Student: The target is the dual-action ribosomal maturation protein DarP, from Pseudomonadota.

Target sequence: MKSPPFHHTTPHAADASSADDAGPSKSQLKREMQALQDLGERLAALPNHRIDLLDVPAALRDALRELSRIHAHEGRRRHAQYIGKLMRKVDPEPLRQALLDATGENREAVARMHLLEDWRTRLLQGDDALTAFMQEHPHADAQALRQLVRATRAEQAAGKPPRQYRALYQTLKTLLEPQDDEPDDL

Starting minibinder: QLMTPEEMLDSPSYEALLQFHELWQADPDFMSAEQMKEFFERVFDEGREDDKPLEDAFMYMLRNNAEAFKYFFDKNGIDFDSLFDKMEEAYNQ

Co-folded model of the target and the binder:
Amino acid sequence: MKSPPFHHTTPHAADASSADDAGPSKSQLKREMQALQDLGERLAALPNHRIDLLDVPAALRDALRELSRIHAHEGRRRHAQYIGKLMRKVDPEPLRQALLDATGENREAVARMHLLEDWRTRLLQGDDALTAFMQEHPHADAQALRQLVRATRAEQAAGKPPRQYRALYQTLKTLLEPQDDEPDDL
Amino acid sequence: QLMTPEEMLDSPSYEALLQFHELWQADPDFMSAEQMKEFFERVFDEGREDDKPLEDAFMYMLRNNAEAFKYFFDKNGIDFDSLFDKMEEAYNQ
Repeated sequence: MKSPPFHHTTPHAADASSADDAGPSKSQLKREMQALQDLGERLAALPNHRIDLLDVPAALRDALRELSRIHAHEGRRRHAQYIGKLMRKVDPEPLRQALLDATGENREAVARMHLLEDWRTRLLQGDDALTAFMQEHPHADAQALRQLVRATRAEQAAGKPPRQYRALYQTLKTLLEPQDDEPDDL
Repeated sequence: QLMTPEEMLDSPSYEALLQFHELWQADPDFMSAEQMKEFFERVFDEGREDDKPLEDAFMYMLRNNAEAFKYFFDKNGIDFDSLFDKMEEAYNQ
């Protein structure tokens, strides 16, 4: 549910323009228009695949995708105003939620990425890390992991391309992967 | 749908970082060494200083993959140690 903050909304929030209760004031309309434009600009900053998932008319979807292709400041400003006009024709609350969800999903994905990187680094730095890993993941194949760690260390010592290094990451990713895969792109 | 290298360079973001990392782990040649250097430098562009959590995530990735990045950049004629020092200096400003 959206409740746009009025200019000074706490105790005397209703004091502003009670006489104008047939509709919002000119100042309130201007603030609401700017808020929709700001939301549209944030949505346009999403990658195209997330923009494509938004439940919006094609004209708005196309406008959102186009903003990232406009680099001149005046052109971007005019296009953002156009997006704002299109935003008036849709319910903004599901779009605000989609933006919040995308932000949260990205943070979780980055945290998982860093966890995998950290385990790889620890495993390569010392043998105690494998014991710790197996305590947390007892169904993993310890001998296979040990062999991959040793192969990676040998690769690094020889100055070879880091193929085992990447394979170690992919193995850890598979072992620790939650069920969040998308069927088509990854 | 995956971002192109050009899209990553134009808009460094969490999405760009995640897709870069996925592609680099699978095949580092998806992006030239020059493009990769530019992508790394753009993460710390002054116009994005409000993205401290993005910078944090990126530096964490760099430190945890430093030897592999060094192999890739040095082999392609870019001194990774100098590049990393520049990025670390920018990150700490």

Tutor: Every structure and outcome here is a model's prediction, not an experimental result.

Student: Binder Asp10 grazes target His71, Gln25 hydrogen-bonds to target Arg120 and rests on Tyr169, and Asn65 hydrogen-bonds to target Glu117 and Arg120. Would D10N/Q25F/N65D hurt the binder's grip?

Tutor: Yes, predicted binding is far weaker, so the start remains the running best. The mutant cannot be placed reliably, but phenylalanine lacks glutamine's hydrogen-bonding amide, and aspartate may repel target Glu117.

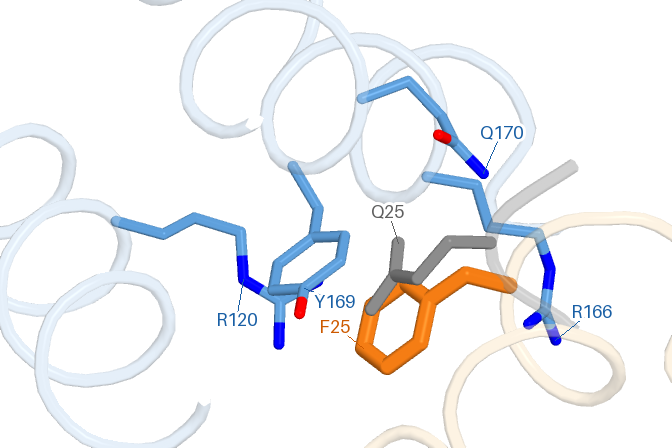
Q25F near target Arg120 and Tyr169, with the old side chain gray, the new orange and target residues blue. Only one of the repeated predictions is pictured each time, with dashes for its possible hydrogen bonds; a bond that most other predictions lack is treated as absent in the text.

Student: Binder His21 lies against target Met113 and Tyr169 and hydrogen-bonds to Glu117. Binder Tyr71 covers target Pro161 and Pro162; Asp81 has no lasting contact. Estimate whether H21Y/Y71F/D81S improves, impairs or maintains binding.

Tutor: It likely impairs it, the predictions say. The pose is uncertain, so contacts cannot explain why.

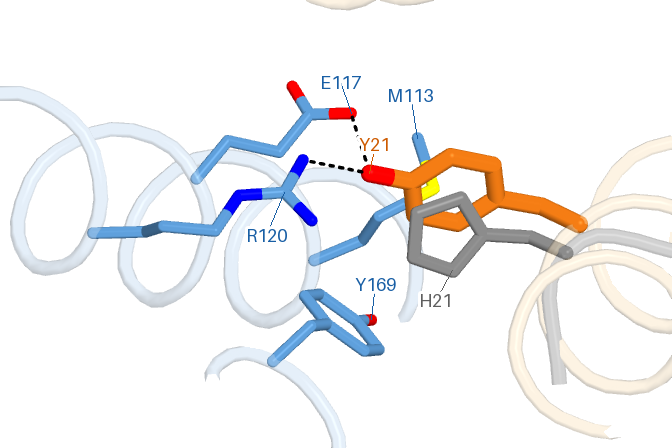
H21Y beside target Met113, Glu117 and Tyr169.

Student: Binder Ala26 brushes target Gln170. In helix 4, Asn64 meets target Glu117, Thr121 and Tyr165, and Asn65 bridges target Glu117 and Arg120. Does binding get worse or better with A26H/N64H/N65M?

Tutor: Far better, as modelled, making this the running best. Binder His26 lies against target Gln170 and forms a backbone hydrogen bond with Arg166. Binder His64 adds packing against target Thr121, while Met65 trades hydrogen bonds for packing against target Glu117. A closer fit may help, though no substitution is isolated.

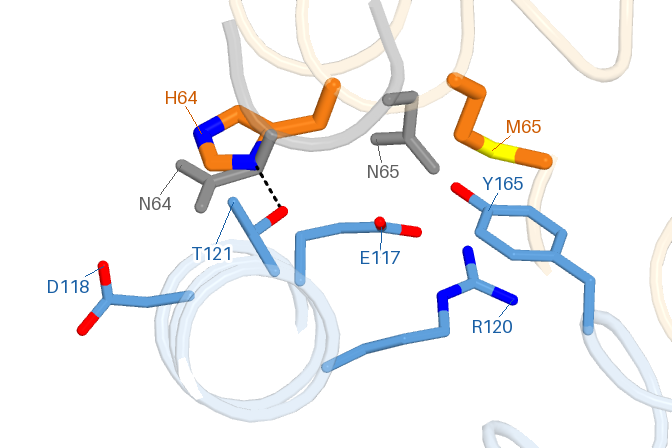
N64H/N65M near target Glu117, Arg120 and Thr121.

Student: Binder Ser11 skims target Leu46, His26 meets target Arg166 and Gln170, and Tyr60 touches target His114, hydrogen-bonding to its backbone. Is S11I/H26W/Y60H a weaker or stronger partner?

Tutor: Apparently neither in the prediction, so it is not kept. Binder Ile11 reaches target Ser68, and His60 hydrogen-bonds to target His114, Glu117 and Asp118, but Trp26 loses the bond to target Arg166. Gains and losses may cancel.

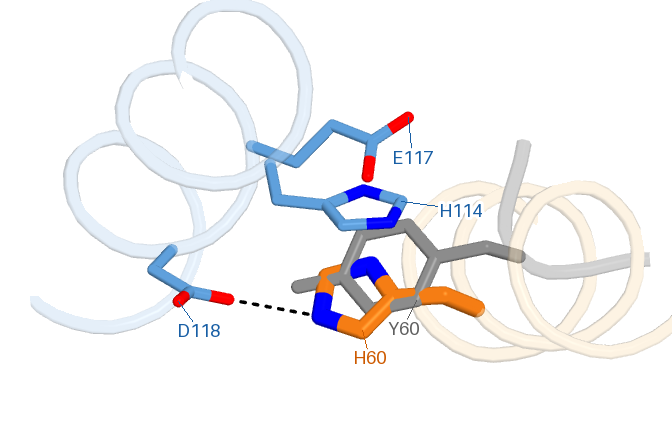
Y60H beside target His114, Glu117 and Asp118.

Student: Binder His21 bonds to target Glu117, Tyr60 to the backbone of target His114, and Tyr71 lies along target Lys160 to Pro162. How would H21Y/Y60L/Y71W change the interaction?

Tutor: It is predicted to weaken it greatly. Binder Tyr21 keeps histidine's contacts, Leu60 loses the backbone bond, and Trp71 loses target Lys160. These modest changes hardly explain the drop. Both mutants with H21Y fare badly, so tyrosine may be too bulky there.

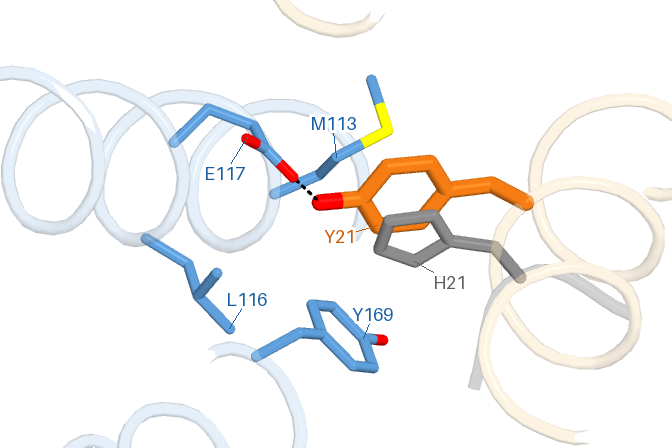
H21Y among target Met113, Leu116, Glu117 and Tyr169.

Student: Binder Glu15 and Glu22 form salt bridges with target Arg50 and Lys173 respectively, Gln25 bonds to target Arg120, and Asp27 grazes target Arg166. Would swapping the running best for E15Q/E22K/Q25F/D27L improve our hit?

Tutor: No, it is a large predicted setback, with no dependable pose. Removing both salt-bridging acids and putting lysine near target Lys173 probably spoils the charge match.

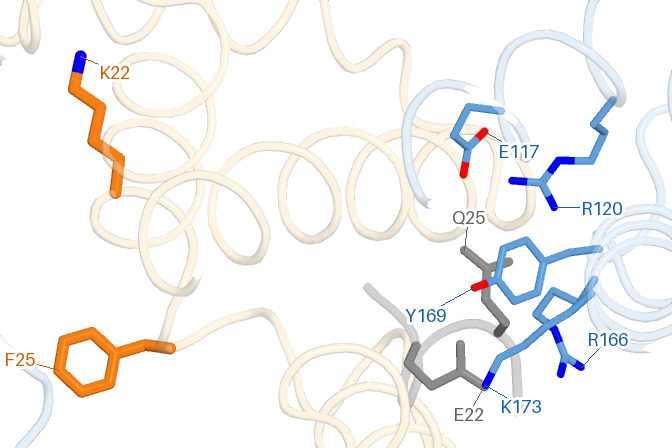
Q25F/E22K laid onto the earlier design's pose, near target Arg120, Tyr169 and Lys173.

Student: Binder Tyr14 rests on target Asn106 and Val110, and Tyr60 on target His114. Binder Asp51 and Phe72 have no stable partners. Would Y14L/D51Y/Y60F/F72D hurt the grip?

Tutor: No, it is expected to improve it, and becomes the running best. Binder Leu14 keeps the same partners and Tyr51 has none. Binder Phe60 spreads across target Met113, His114 and Glu117, while Asp72 forms a salt bridge with target Arg166. Broader packing and the new charge pair plausibly contribute.

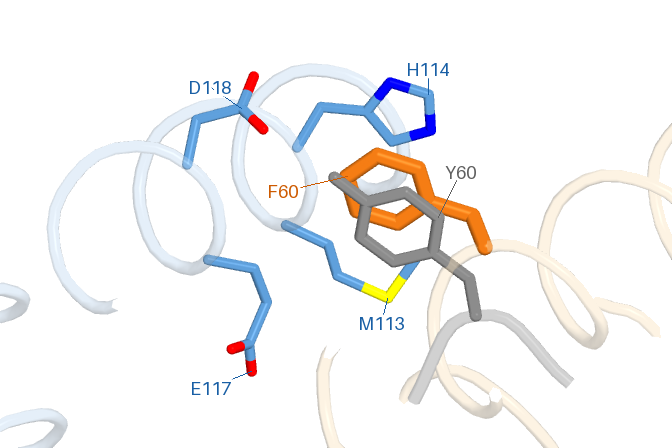
Y60F beside target Met113, His114 and Glu117.

Student: Binder Glu15 engages target Pro47, His49 and Arg50, while Glu49 sits near the like-charged target Glu41. Binder His21 and Phe60 both touch target Met113 and Glu117. What is your estimate for E15Y/H21I/E49Y/F60T?

Tutor: It likely impairs binding, by a large computed margin. Binder Tyr15 loses the salt bridge, Ile21 retains only target Met113, and Tyr49 and Thr60 make no lasting contact. Losing both rings probably leaves that target helix poorly covered.

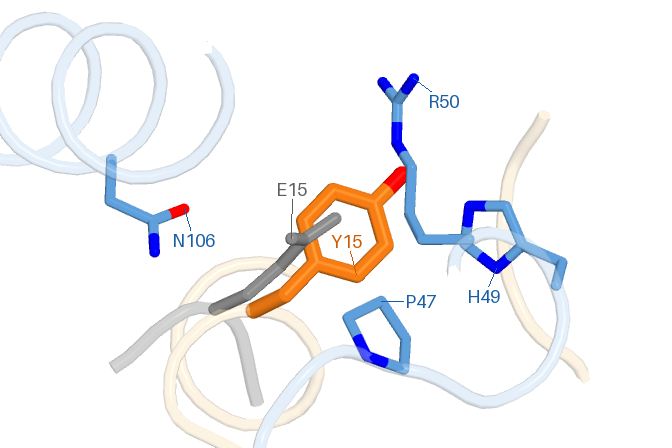
E15Y near target Pro47, His49 and Arg50.

Student: Binder Glu46 touches target His73, Met65 target Glu117, and Tyr71 the target loop from Gly159 to Pro162. Is binding worse or better with E46Y/M65N/Y71W?

Tutor: Most likely neither, as modelled, so the running best stands. Binder Asn65 hydrogen-bonds to target Glu117, Arg120 and Tyr165, and Trp71 to the backbone of target Gly159. Reduced packing at binder Tyr46 and Trp24 may offset this.

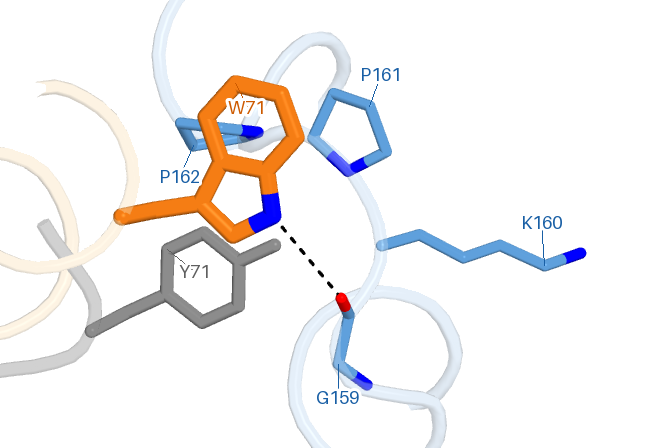
Y71W along target Gly159 to Pro162.

Student: Binder His26 leans on target Gln170 and Met65 on target Glu117; binder Asp50 and Pro53 lack steady partners. Is H26A/D50H/P53E/M65N a weaker or stronger partner?

Tutor: Stronger, it appears from the prediction, and all four substitutions carry forward. Binder His50 reaches target Arg76, and Asn65 hydrogen-bonds to target Glu117, Arg120 and Tyr165. Binder Ala26 and Glu53 make little or no contact. M65N also appeared in the previous, neutral mutant, so it cannot simply take the credit.

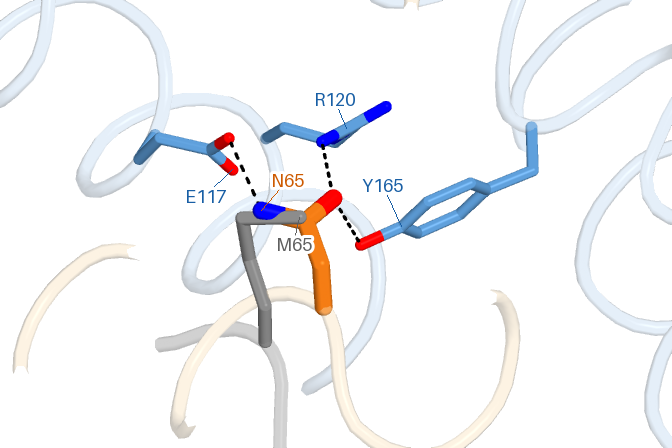
M65N among target Glu117, Arg120 and Tyr165.

Student: Binder Glu15 bonds to target His49 and Arg50, and Glu22 to target Tyr169 and Lys173. Binder Glu49 touches target His73, and Ala57 brushes target Met113. How would E15D/E22D/E49K/A57G change the interaction?

Tutor: It would weaken it, according to the model. Both aspartates keep their salt bridges, but binder Asp15 loses target His49, and Lys49 leaves target His73. Shorter reach may matter, and glycine may destabilize the binder's helix 4.

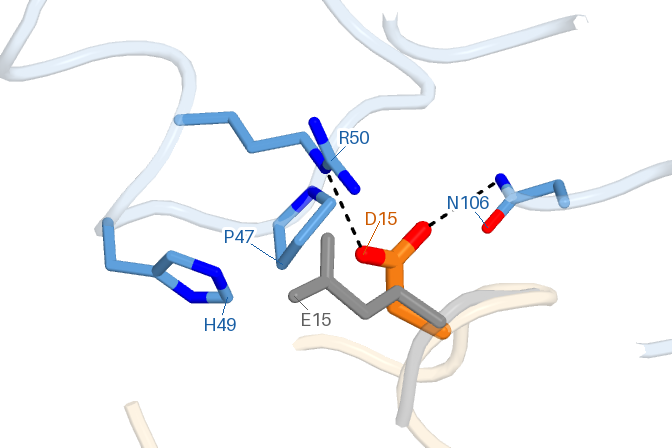
E15D near target His49, Arg50 and Asn106.

Student: Binder Ser13 touches target Pro47, and His64 hydrogen-bonds to target Asp118. Binder Glu46 and Asp72 pair with target Arg76 and Arg166 respectively. Would switching to S13T/E46Y/H64R/D72H improve our hit?

Tutor: No, it is a predicted setback. Binder Thr13 adds target Leu46 and Arg64 forms a salt bridge with target Asp118, but losing both bridges to the target arginines may outweigh that.

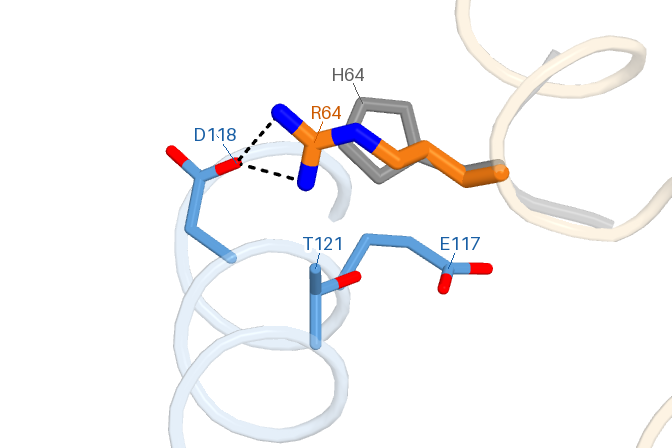
H64R beside target Glu117, Asp118 and Thr121.

Student: Binder Asp10 hydrogen-bonds to target Asn48, Glu46 and His50 engage target Arg76, and Glu67 skims target Gln156. Would D10N/E46Y/H50N/E67G hurt the grip?

Tutor: Yes, modelled binding weakens. Binder Asn10 loses its hydrogen bond, Tyr46 and Asn50 scarcely reach target Arg76, and binder Tyr51 stops bonding to it. Releasing that arginine is a plausible cause.

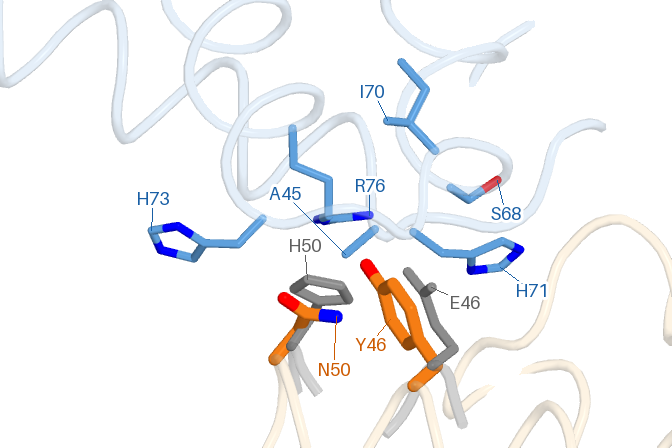
E46Y/H50N near target Ala45, His73 and Arg76.

Student: Binder Asp10 meets target Asn48, Trp24 target Arg166, His50 target Arg76, and Phe60 the patch around target His114. Would you estimate that D10N/W24F/H50N/F60Y improves, impairs or maintains binding?

Tutor: It likely impairs it, as computed. Binder Tyr60 adds hydrogen bonds to target Asp118 and the His114 backbone. These apparently cannot compensate for binder Asn10 and Asn50 losing their partners and Phe24 keeping only its backbone bond.

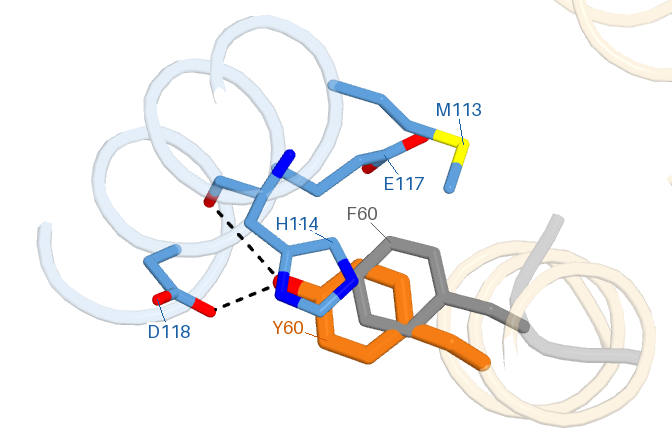
F60Y beside target Met113, His114 and Asp118.

Student: Binder Ser11 bonds to target Asn48, and Leu18 nestles among target Asn106, Ala109, Val110 and Met113. Binder Gln25 bonds to target Glu117 and Arg120, and His50 touches target Arg76. Does binding get worse or better with S11Y/L18F/Q25W/H50D?

Tutor: Far worse, the model suggests. Binder Tyr11 shifts to target Ala45 and Ser68, Phe18 retains only target Ala109, and Asp50 loses contact. Binder Trp25 packs broadly but forfeits the side-chain hydrogen bonds. The large rings may fit poorly.

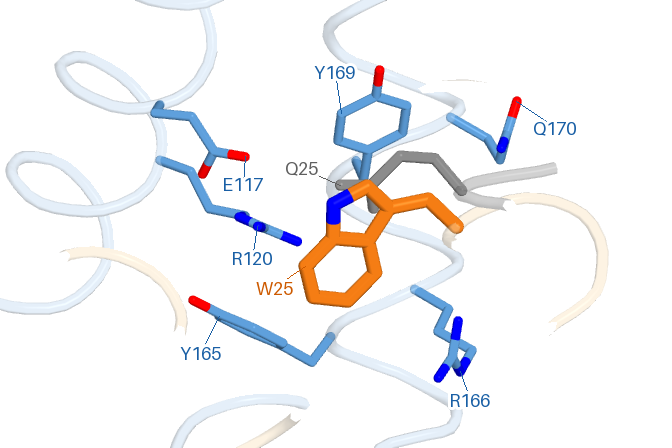
Q25W among target Arg120, Tyr165, Arg166 and Tyr169.

Student: Binder Ser13 touches target Pro47, Glu46 and Tyr51 bond to target Arg76, and Tyr71 covers target Lys160 to Pro162. Is S13Y/E46Q/Y51L/Y71V a weaker or stronger partner?

Tutor: Weaker, it appears in the model. Binder Tyr13 moves to target Ala45 and Ser68, Gln46 keeps only a hydrogen bond to target Arg76, and Leu51 loses that partner. Binder Val71 hardly reaches the loop, whose prolines probably prefer an aromatic face.

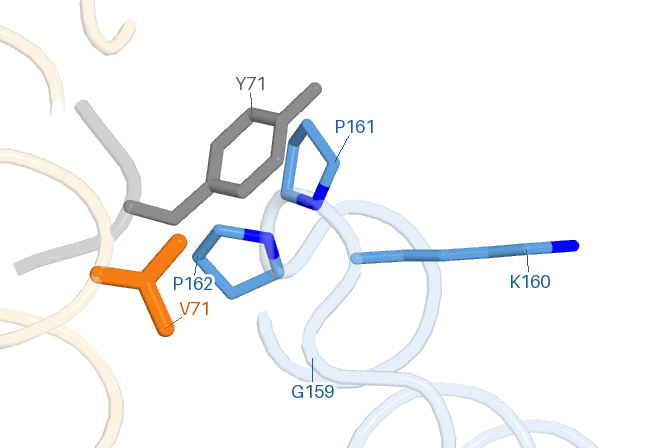
Y71V beside target Lys160, Pro161 and Pro162.

Student: Binder Glu15, Glu46 and Asp72 pair with target Arg50, Arg76 and Arg166 respectively, and Phe60 covers target Met113, His114 and Glu117. Would adopting E15D/E46K/F60Q/D72P improve our hit?

Tutor: No, the prediction is a setback. Binder Asp15 keeps its salt bridge, but Lys46 and Pro72 cannot, and Gln60 holds only target His114. Lost charge pairs and packing probably contribute, and proline may distort the binder's helix 4.

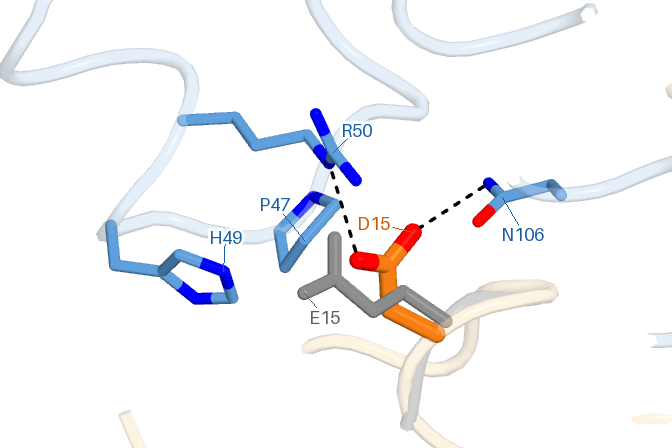
E15D beside target Pro47, Arg50 and Asn106.

Student: Which design is best overall?

Tutor: The one reached with H26A/D50H/P53E/M65N, which has a confidently modelled interface and far better predicted binding than the start. Binder positions 26 and 65 are back to their starting residues, leaving Y14L/D50H/D51Y/P53E/Y60F/N64H/F72D.

Final sequence: QLMTPEEMLDSPSLEALLQFHELWQADPDFMSAEQMKEFFERVFDEGREHYKELEDAFMFMLRHNAEAFKYDFDKNGIDFDSLFDKMEEAYNQ

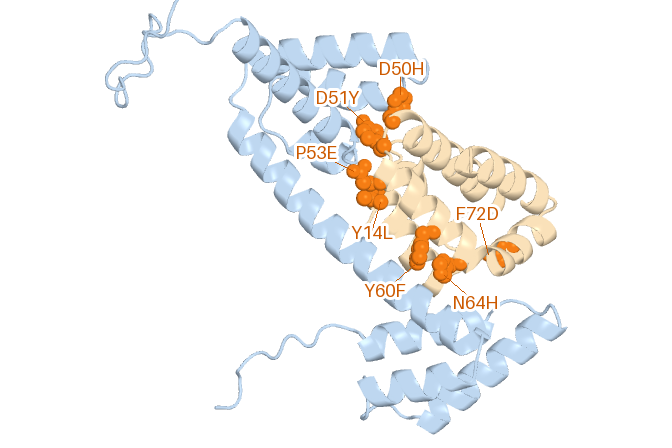
The final complex, with the target pale blue, the binder pale orange and side chains that differ from the start as orange spheres.

Student: What does this target want from a binder?

Tutor: The predictions favor an interface carried by binder helices 2 and 4, though each preference is inferred from grouped substitutions. On helix 2, they favor leucines at 14 and 18 against target Val110 and its neighbors, and hydrogen-bonding His21 and Gln25 facing target Glu117. On helix 4, they favor rings: Phe60 over target Met113 and His114, His64 beside target Glu117, and Tyr71 against the target's Pro161 and Pro162. Binder position 65 accepts asparagine or methionine.

Around that core, they favor acids at binder positions 15, 22, 46 and 72, facing target Arg50, Lys173, Arg76 and Arg166 respectively, with binder His50 and Tyr51 also holding Arg76. They disfavor removing those acids, putting larger aromatics at binder positions 18, 21 or 25, and giving up the rings at 60 or 71.